How does a binder grip a surface with so little to hold? This site on the bacterial Ig-like domain-containing protein from Magnetococcus is rich in alanine and threonine, with a few larger or charged residues among them. Much of what it offers is small side chains and backbone.

Target sequence: MSNCIDGTLGVNFTKRASRPDFQLGHTVRGNENTLWIYVLAAEAVATGSCTVNTTTYALTDAAGNHTAEAAFAAGEYGWVKQSAGLTV

The starting binder, a nanobody: QVQLQESGGGLVQAGGSLRLSCAKSGRTSSRSSMGWFRQAPGKEREFVAAITWSTGKPNYADSVKGRFTILRDKGMNTAYLQMNSLEPEDTAVYYCAAVVVDDDTGRAELFWGQGTQVTVSS

Numbering runs sequentially along each chain, not by an antibody scheme. Initially, binder S33 in CDR1 hydrogen-bonds to the backbone of target A42, CDR3 lies across target L40, T56 and G75, and the framework meets target S18, A73 and E76. All structures and changes in binding here are computed, not measured.

Should the T105->V mutant bind the target worse than the starting design?

Prediction: Yes, worse. Binder T105 in CDR3 only grazes target N53 and T56, yet with valine there is no reliable bound structure. Valine swaps a hydroxyl for a methyl, so polarity may matter at this edge.

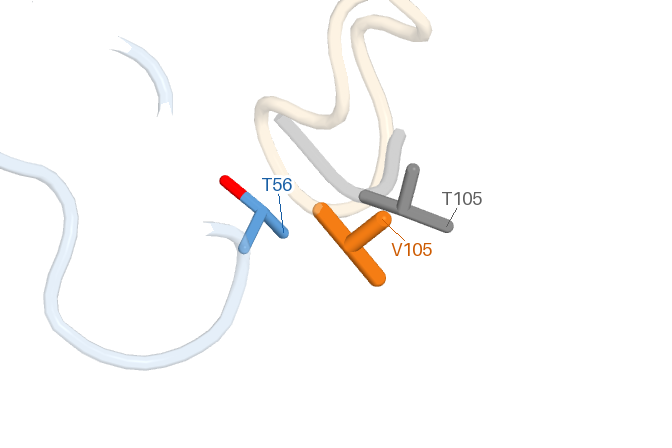
T105->V laid onto the earlier pose, with the old side chain gray, the new one orange and target T56 blue. These views use one predicted model apiece and draw its polar contacts as dashes; the text goes by what most predictions agree on, which may be fewer bonds.

Would T52->N with V99->I be a predicted gain or loss for binding?

Prediction: A loss. Binder T52 skims target E43 and binder V99 rests against target A42 and A74, while the mutant cannot be placed with confidence. Isoleucine might crowd those alanines, but either replacement could be responsible.

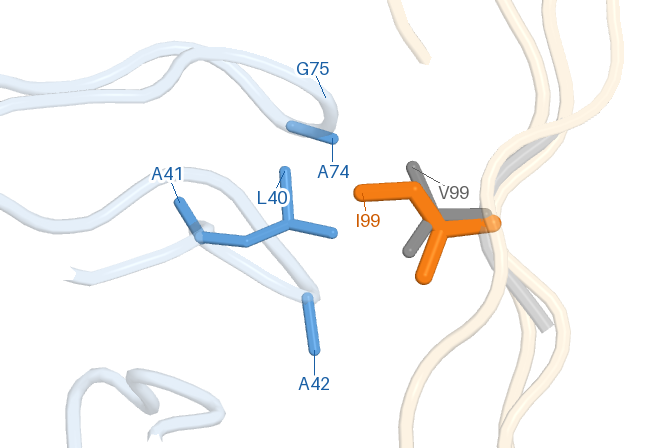
V99->I overlaid on the earlier pose, near target L40, A42 and A74.

Is a mutant with N59->Y, T105->I and G106->S expected to bind better or worse than the running best?

Prediction: Worse; binding drops. Binder N59 touches target A44, and the backbone of binder G106 hydrogen-bonds to target T56. The mutant's pose is uncertain. Position 105 again loses its hydroxyl, though the effects cannot be separated.

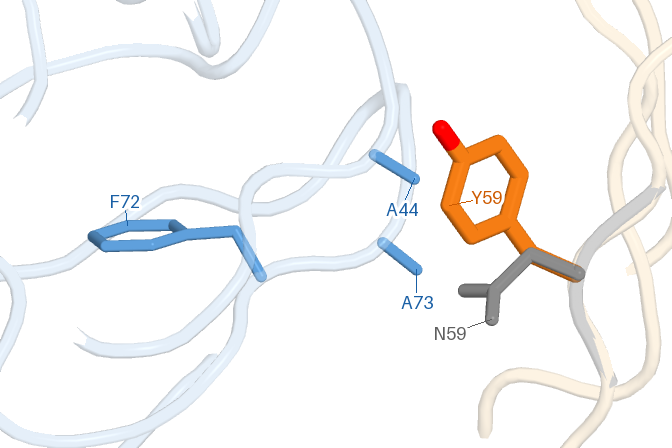
N59->Y overlaid on the earlier pose, near target A44, F72 and A73.

Should L110->E bind worse than the running best?

Prediction: Yes, worse. Binder L110 in CDR3 lies against target G75, and the glutamate mutant finds no convincing fit. A negative charge may be unwelcome so near target E76.

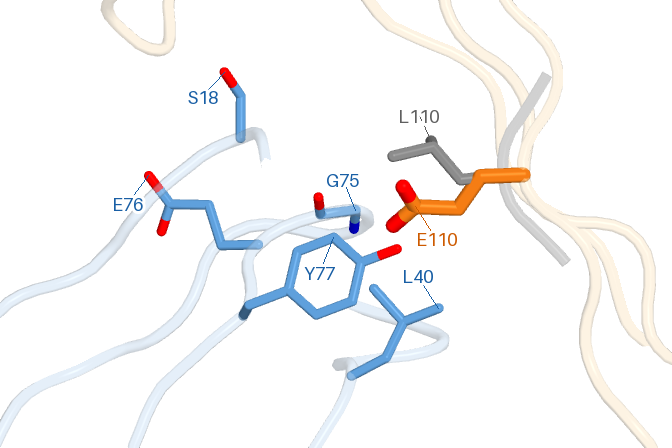
L110->E overlaid on the earlier pose, near target S18, G75, E76 and Y77.

Would N59->D be a predicted gain or loss?

Prediction: A gain, and this becomes the running best. In CDR2, aspartate meets target A44 just as asparagine does, while binder L110 picks up target Y77. The similarly shaped but charged side chain may subtly reseat the binder; the local contact alone does not explain the gain.

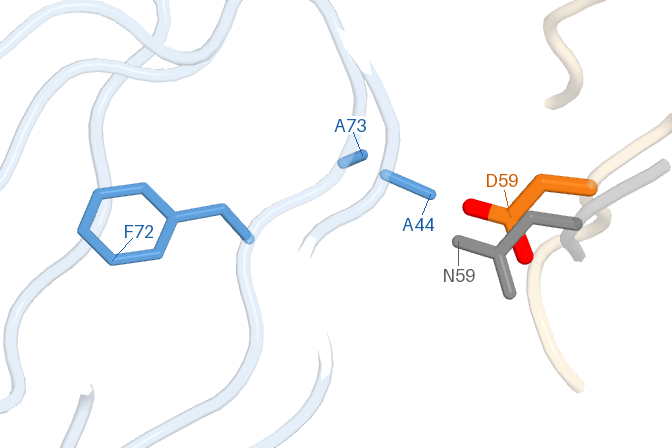
N59->D with target A44, F72 and A73.

Is E109->A expected to bind better or worse than the running best?

Prediction: Far worse. Binder E109 in CDR3 only brushes target L40, yet trimming it to alanine leaves no dependable pose. So faint a contact does not account for the loss.

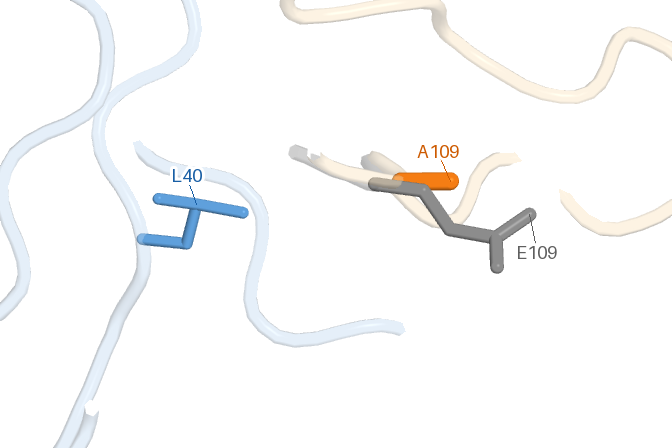
E109->A overlaid on the earlier pose, near target L40.

Should S33->N bind worse than the running best?

Prediction: Yes, far worse. Binder S33 hydrogen-bonds to the backbone of target A42, and with asparagine the complex is no longer well defined. Reaching backbone takes a close approach, which probably suits a short hydroxyl better than a bulkier amide.

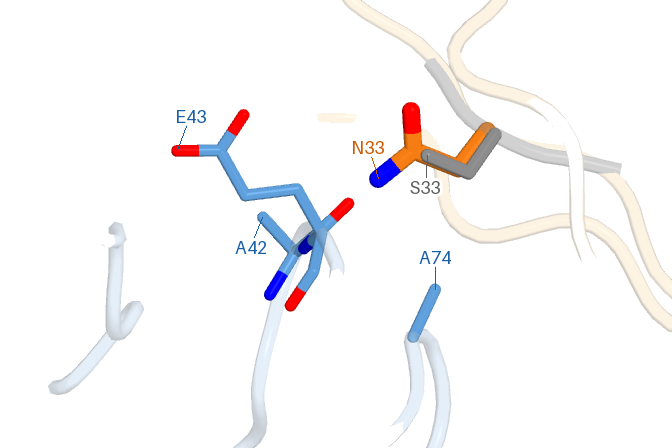
S33->N overlaid on the earlier pose, near target A42, E43 and A74.

Would S30->E with S33->N be a predicted gain or loss?

Prediction: A large loss. Binder S30 has no lasting contact with the target, and the mutant has no trustworthy pose. Losing the serine that bonds to target A42 is probably explanation enough.

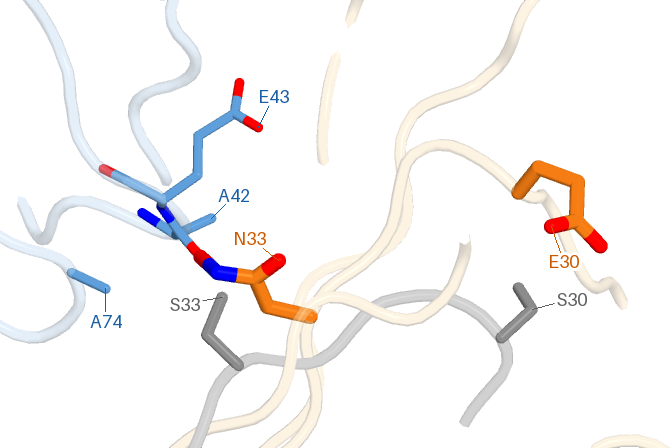
S33->N and S30->E with target A42, E43 and A74.

Is the combination of R31->I, S33->N and V101->I expected to bind better or worse?

Prediction: Far worse. Binder R31 makes no steady contact, and binder V101 just reaches target A42. The mutant cannot be positioned reliably, and S33->N is the likeliest cause, given its effect alone.

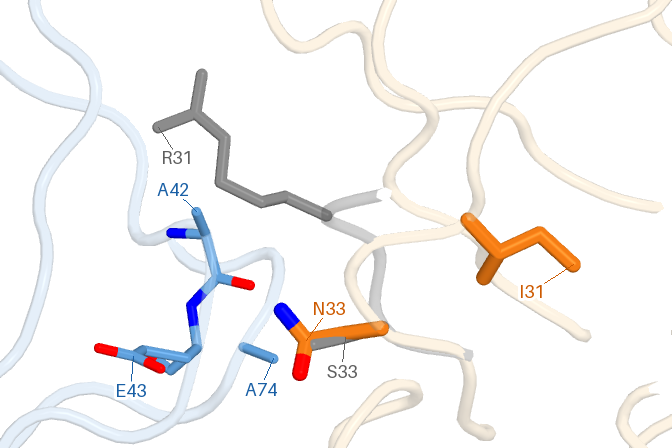
S33->N and R31->I overlaid on the earlier pose, near target A42, E43 and A74.

Should a mutant with S33->N, V101->I and L110->K bind worse than the running best?

Prediction: Yes, far worse. It replaces both the serine bonded to target A42 and the leucine against target G75 and Y77, and no clear pose emerges. With S33->N present, this says little about the other replacements.

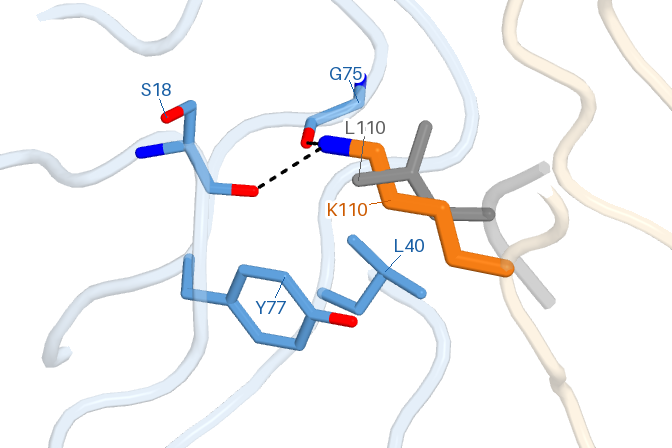
L110->K with target S18, L40, G75 and Y77.

Would S32->L, V101->I and L110->K together be a predicted gain or loss?

Prediction: A gain, and all three join the running best. Binder L32 reaches target A42, where serine makes no steady contact. Binder I101 leans on target T56 instead of grazing A42. Binder K110 keeps leucine's contacts with target G75 and Y77 and adds hydrogen bonds to the backbone of target S18 and G75. Lysine plausibly suits this spot because its hydrocarbon stem can pack while its amine reaches carbonyls.

The rest of CDR3 adjusts. Binder V99 moves from target A42 to L40, binder R107 moves from target T56 to Y57, and binder A108 takes over from G106 in bonding to target T56, backbone to backbone. No single replacement can claim the gain.

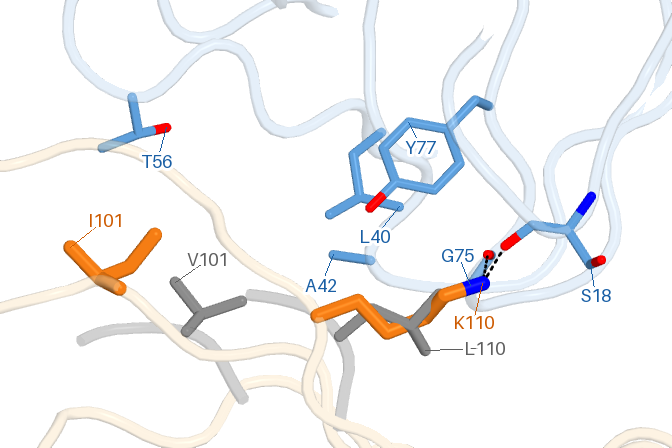
L110->K and V101->I with target S18, A42, T56, G75 and Y77.

Is L32->F with G106->L expected to bind better or worse?

Prediction: Worse; binding drops. Binder F32 loses leucine's hold on target A42. Binder L106 makes a backbone hydrogen bond to target T56, which glycine now only skims, and binder R45 gains one to target S18. However, binder V99 and I101 leave target L40 and T56 for A42, and binder R107 releases target Y57. The lost packing seems to outweigh the new bonds.

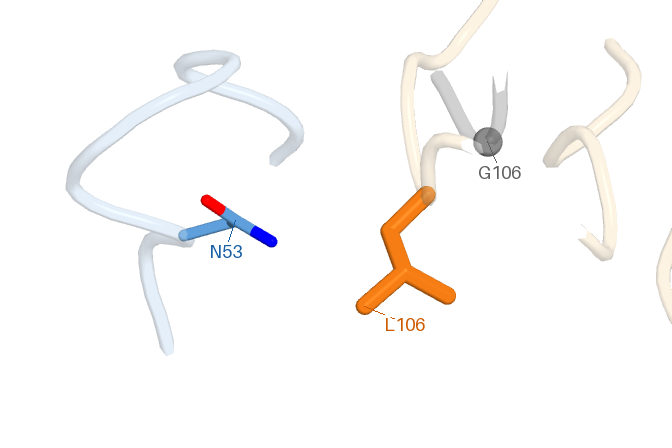
G106->L near target N53, with the old binder laid onto the new pose.

Should a mutant with R107->H, E109->M and K110->N bind worse than the running best?

Prediction: Yes, far worse. Binder R107 lies against target Y57, E109 brushes target L40, and K110 bonds to target backbone; the mutant has no credible pose. Asparagine may be too short to stand in for lysine, although the other replacements could contribute.

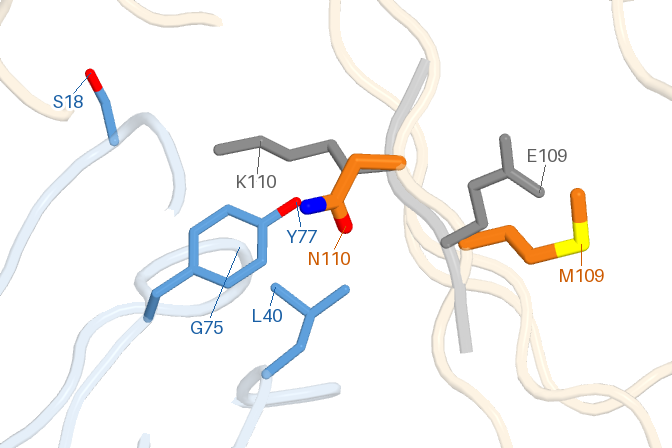
K110->N and E109->M overlaid on the earlier pose, near target S18, L40, G75 and Y77.

Would R107->L be a predicted gain or loss?

Prediction: Neither, so the running best keeps arginine. Binder L107 preserves the contact with target Y57 and adds target T56. This suggests that the position works through its hydrocarbon portion more than its charge.

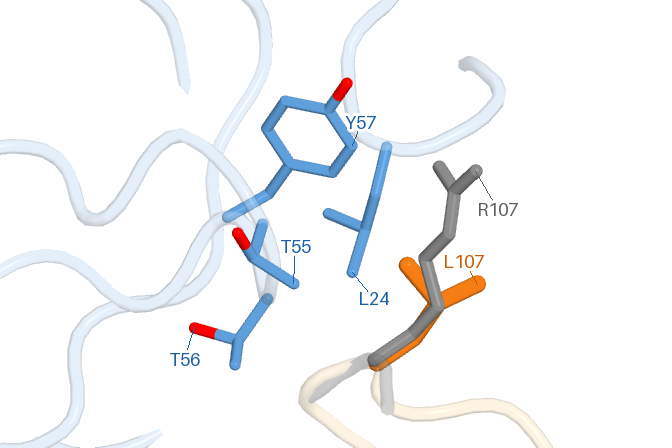
R107->L with target L24, T55, T56 and Y57.

Is the combination of D59->N, V99->W and G106->R expected to bind better or worse?

Prediction: Far worse. The mutant undoes the earlier gain beside target A44 and puts large side chains where binder V99 meets target L40 and binder G106 skims target T55 and T56. Crowding is plausible, but its pose is too uncertain to tell.

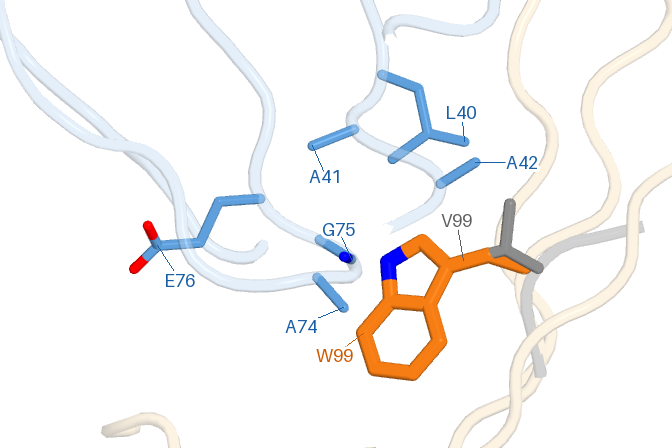
V99->W overlaid on the earlier pose, near target L40, A42, A74 and G75.

Should S33->N, made on the current running best, weaken binding?

Prediction: Yes, greatly. Binder S33 still bonds to the backbone of target A42, and asparagine again leaves the binder without a settled placement. The preference for serine apparently survives the changes around it.

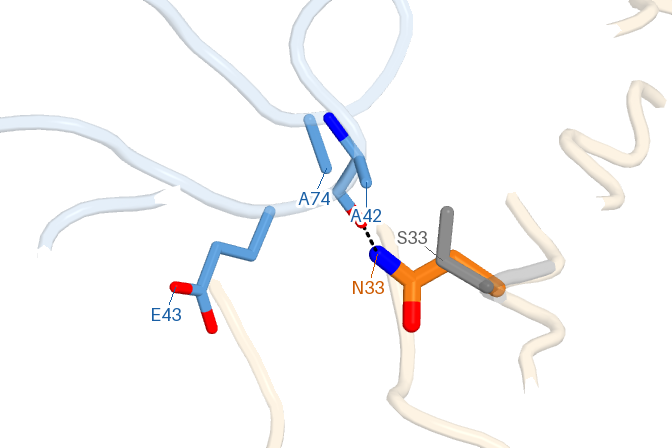
S33->N with target A42, E43 and A74.

Would D103->Y with E109->A be a predicted gain or loss?

Prediction: A gain, and both are kept. Binder position 103 has no steady target contact before or after, and position 109 still only brushes target L40, so their contacts do not explain it. E109->A alone is a large predicted loss on an earlier design, which suggests its effect depends on Y103 or on the intervening replacements.

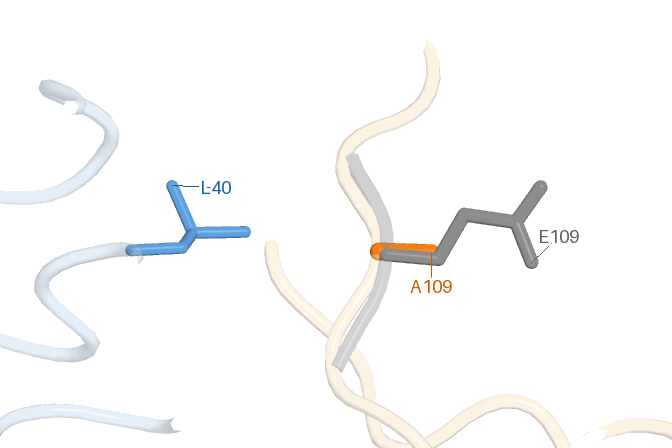
E109->A with target L40.

The best design overall carries S32->L, N59->D, V101->I, D103->Y, E109->A and L110->K. It is predicted to bind far better than the start, with moderate confidence in the modelled interface.

Final sequence: QVQLQESGGGLVQAGGSLRLSCAKSGRTSSRLSMGWFRQAPGKEREFVAAITWSTGKPDYADSVKGRFTILRDKGMNTAYLQMNSLEPEDTAVYYCAAVVIDYDTGRAAKFWGQGTQVTVSS

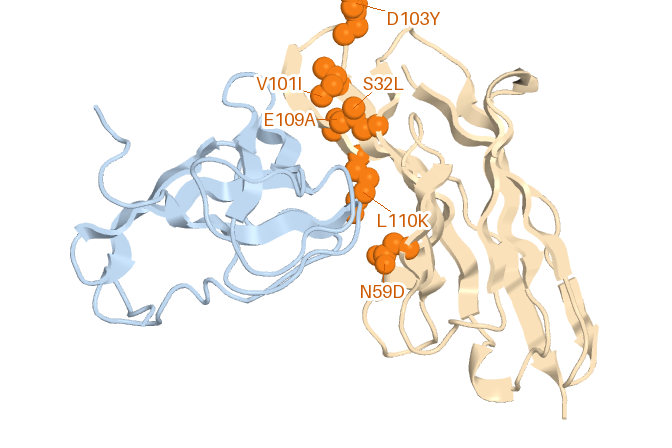
The final complex, with the target pale blue, the binder pale orange and side chains that differ from the start as orange spheres.

The predictions favor a binder that hydrogen-bonds to this target's backbone: serine at 33 for target A42, lysine at 110 for target S18 and G75, and the main chain of 108 for target T56. Around those bonds they favor modest aliphatic side chains, with L32 on target A42, V99 on target L40 and I101 on target T56, although the choices at 32, 101 and 110 are supported only as a set. Aspartate is preferred at 59, and either arginine or leucine at 107 can cover target Y57. Binder framework residues F37, F47 and W112 complete the interface, while R45 sits near the like charge of target R19; none of these is varied.

The predictions argue against asparagine at 33, glutamate at 110 and valine at 105. Less certainly, since they come with other replacements, they also disfavor large aromatic rings at 32 or 99 and anything tried in place of glycine at 106.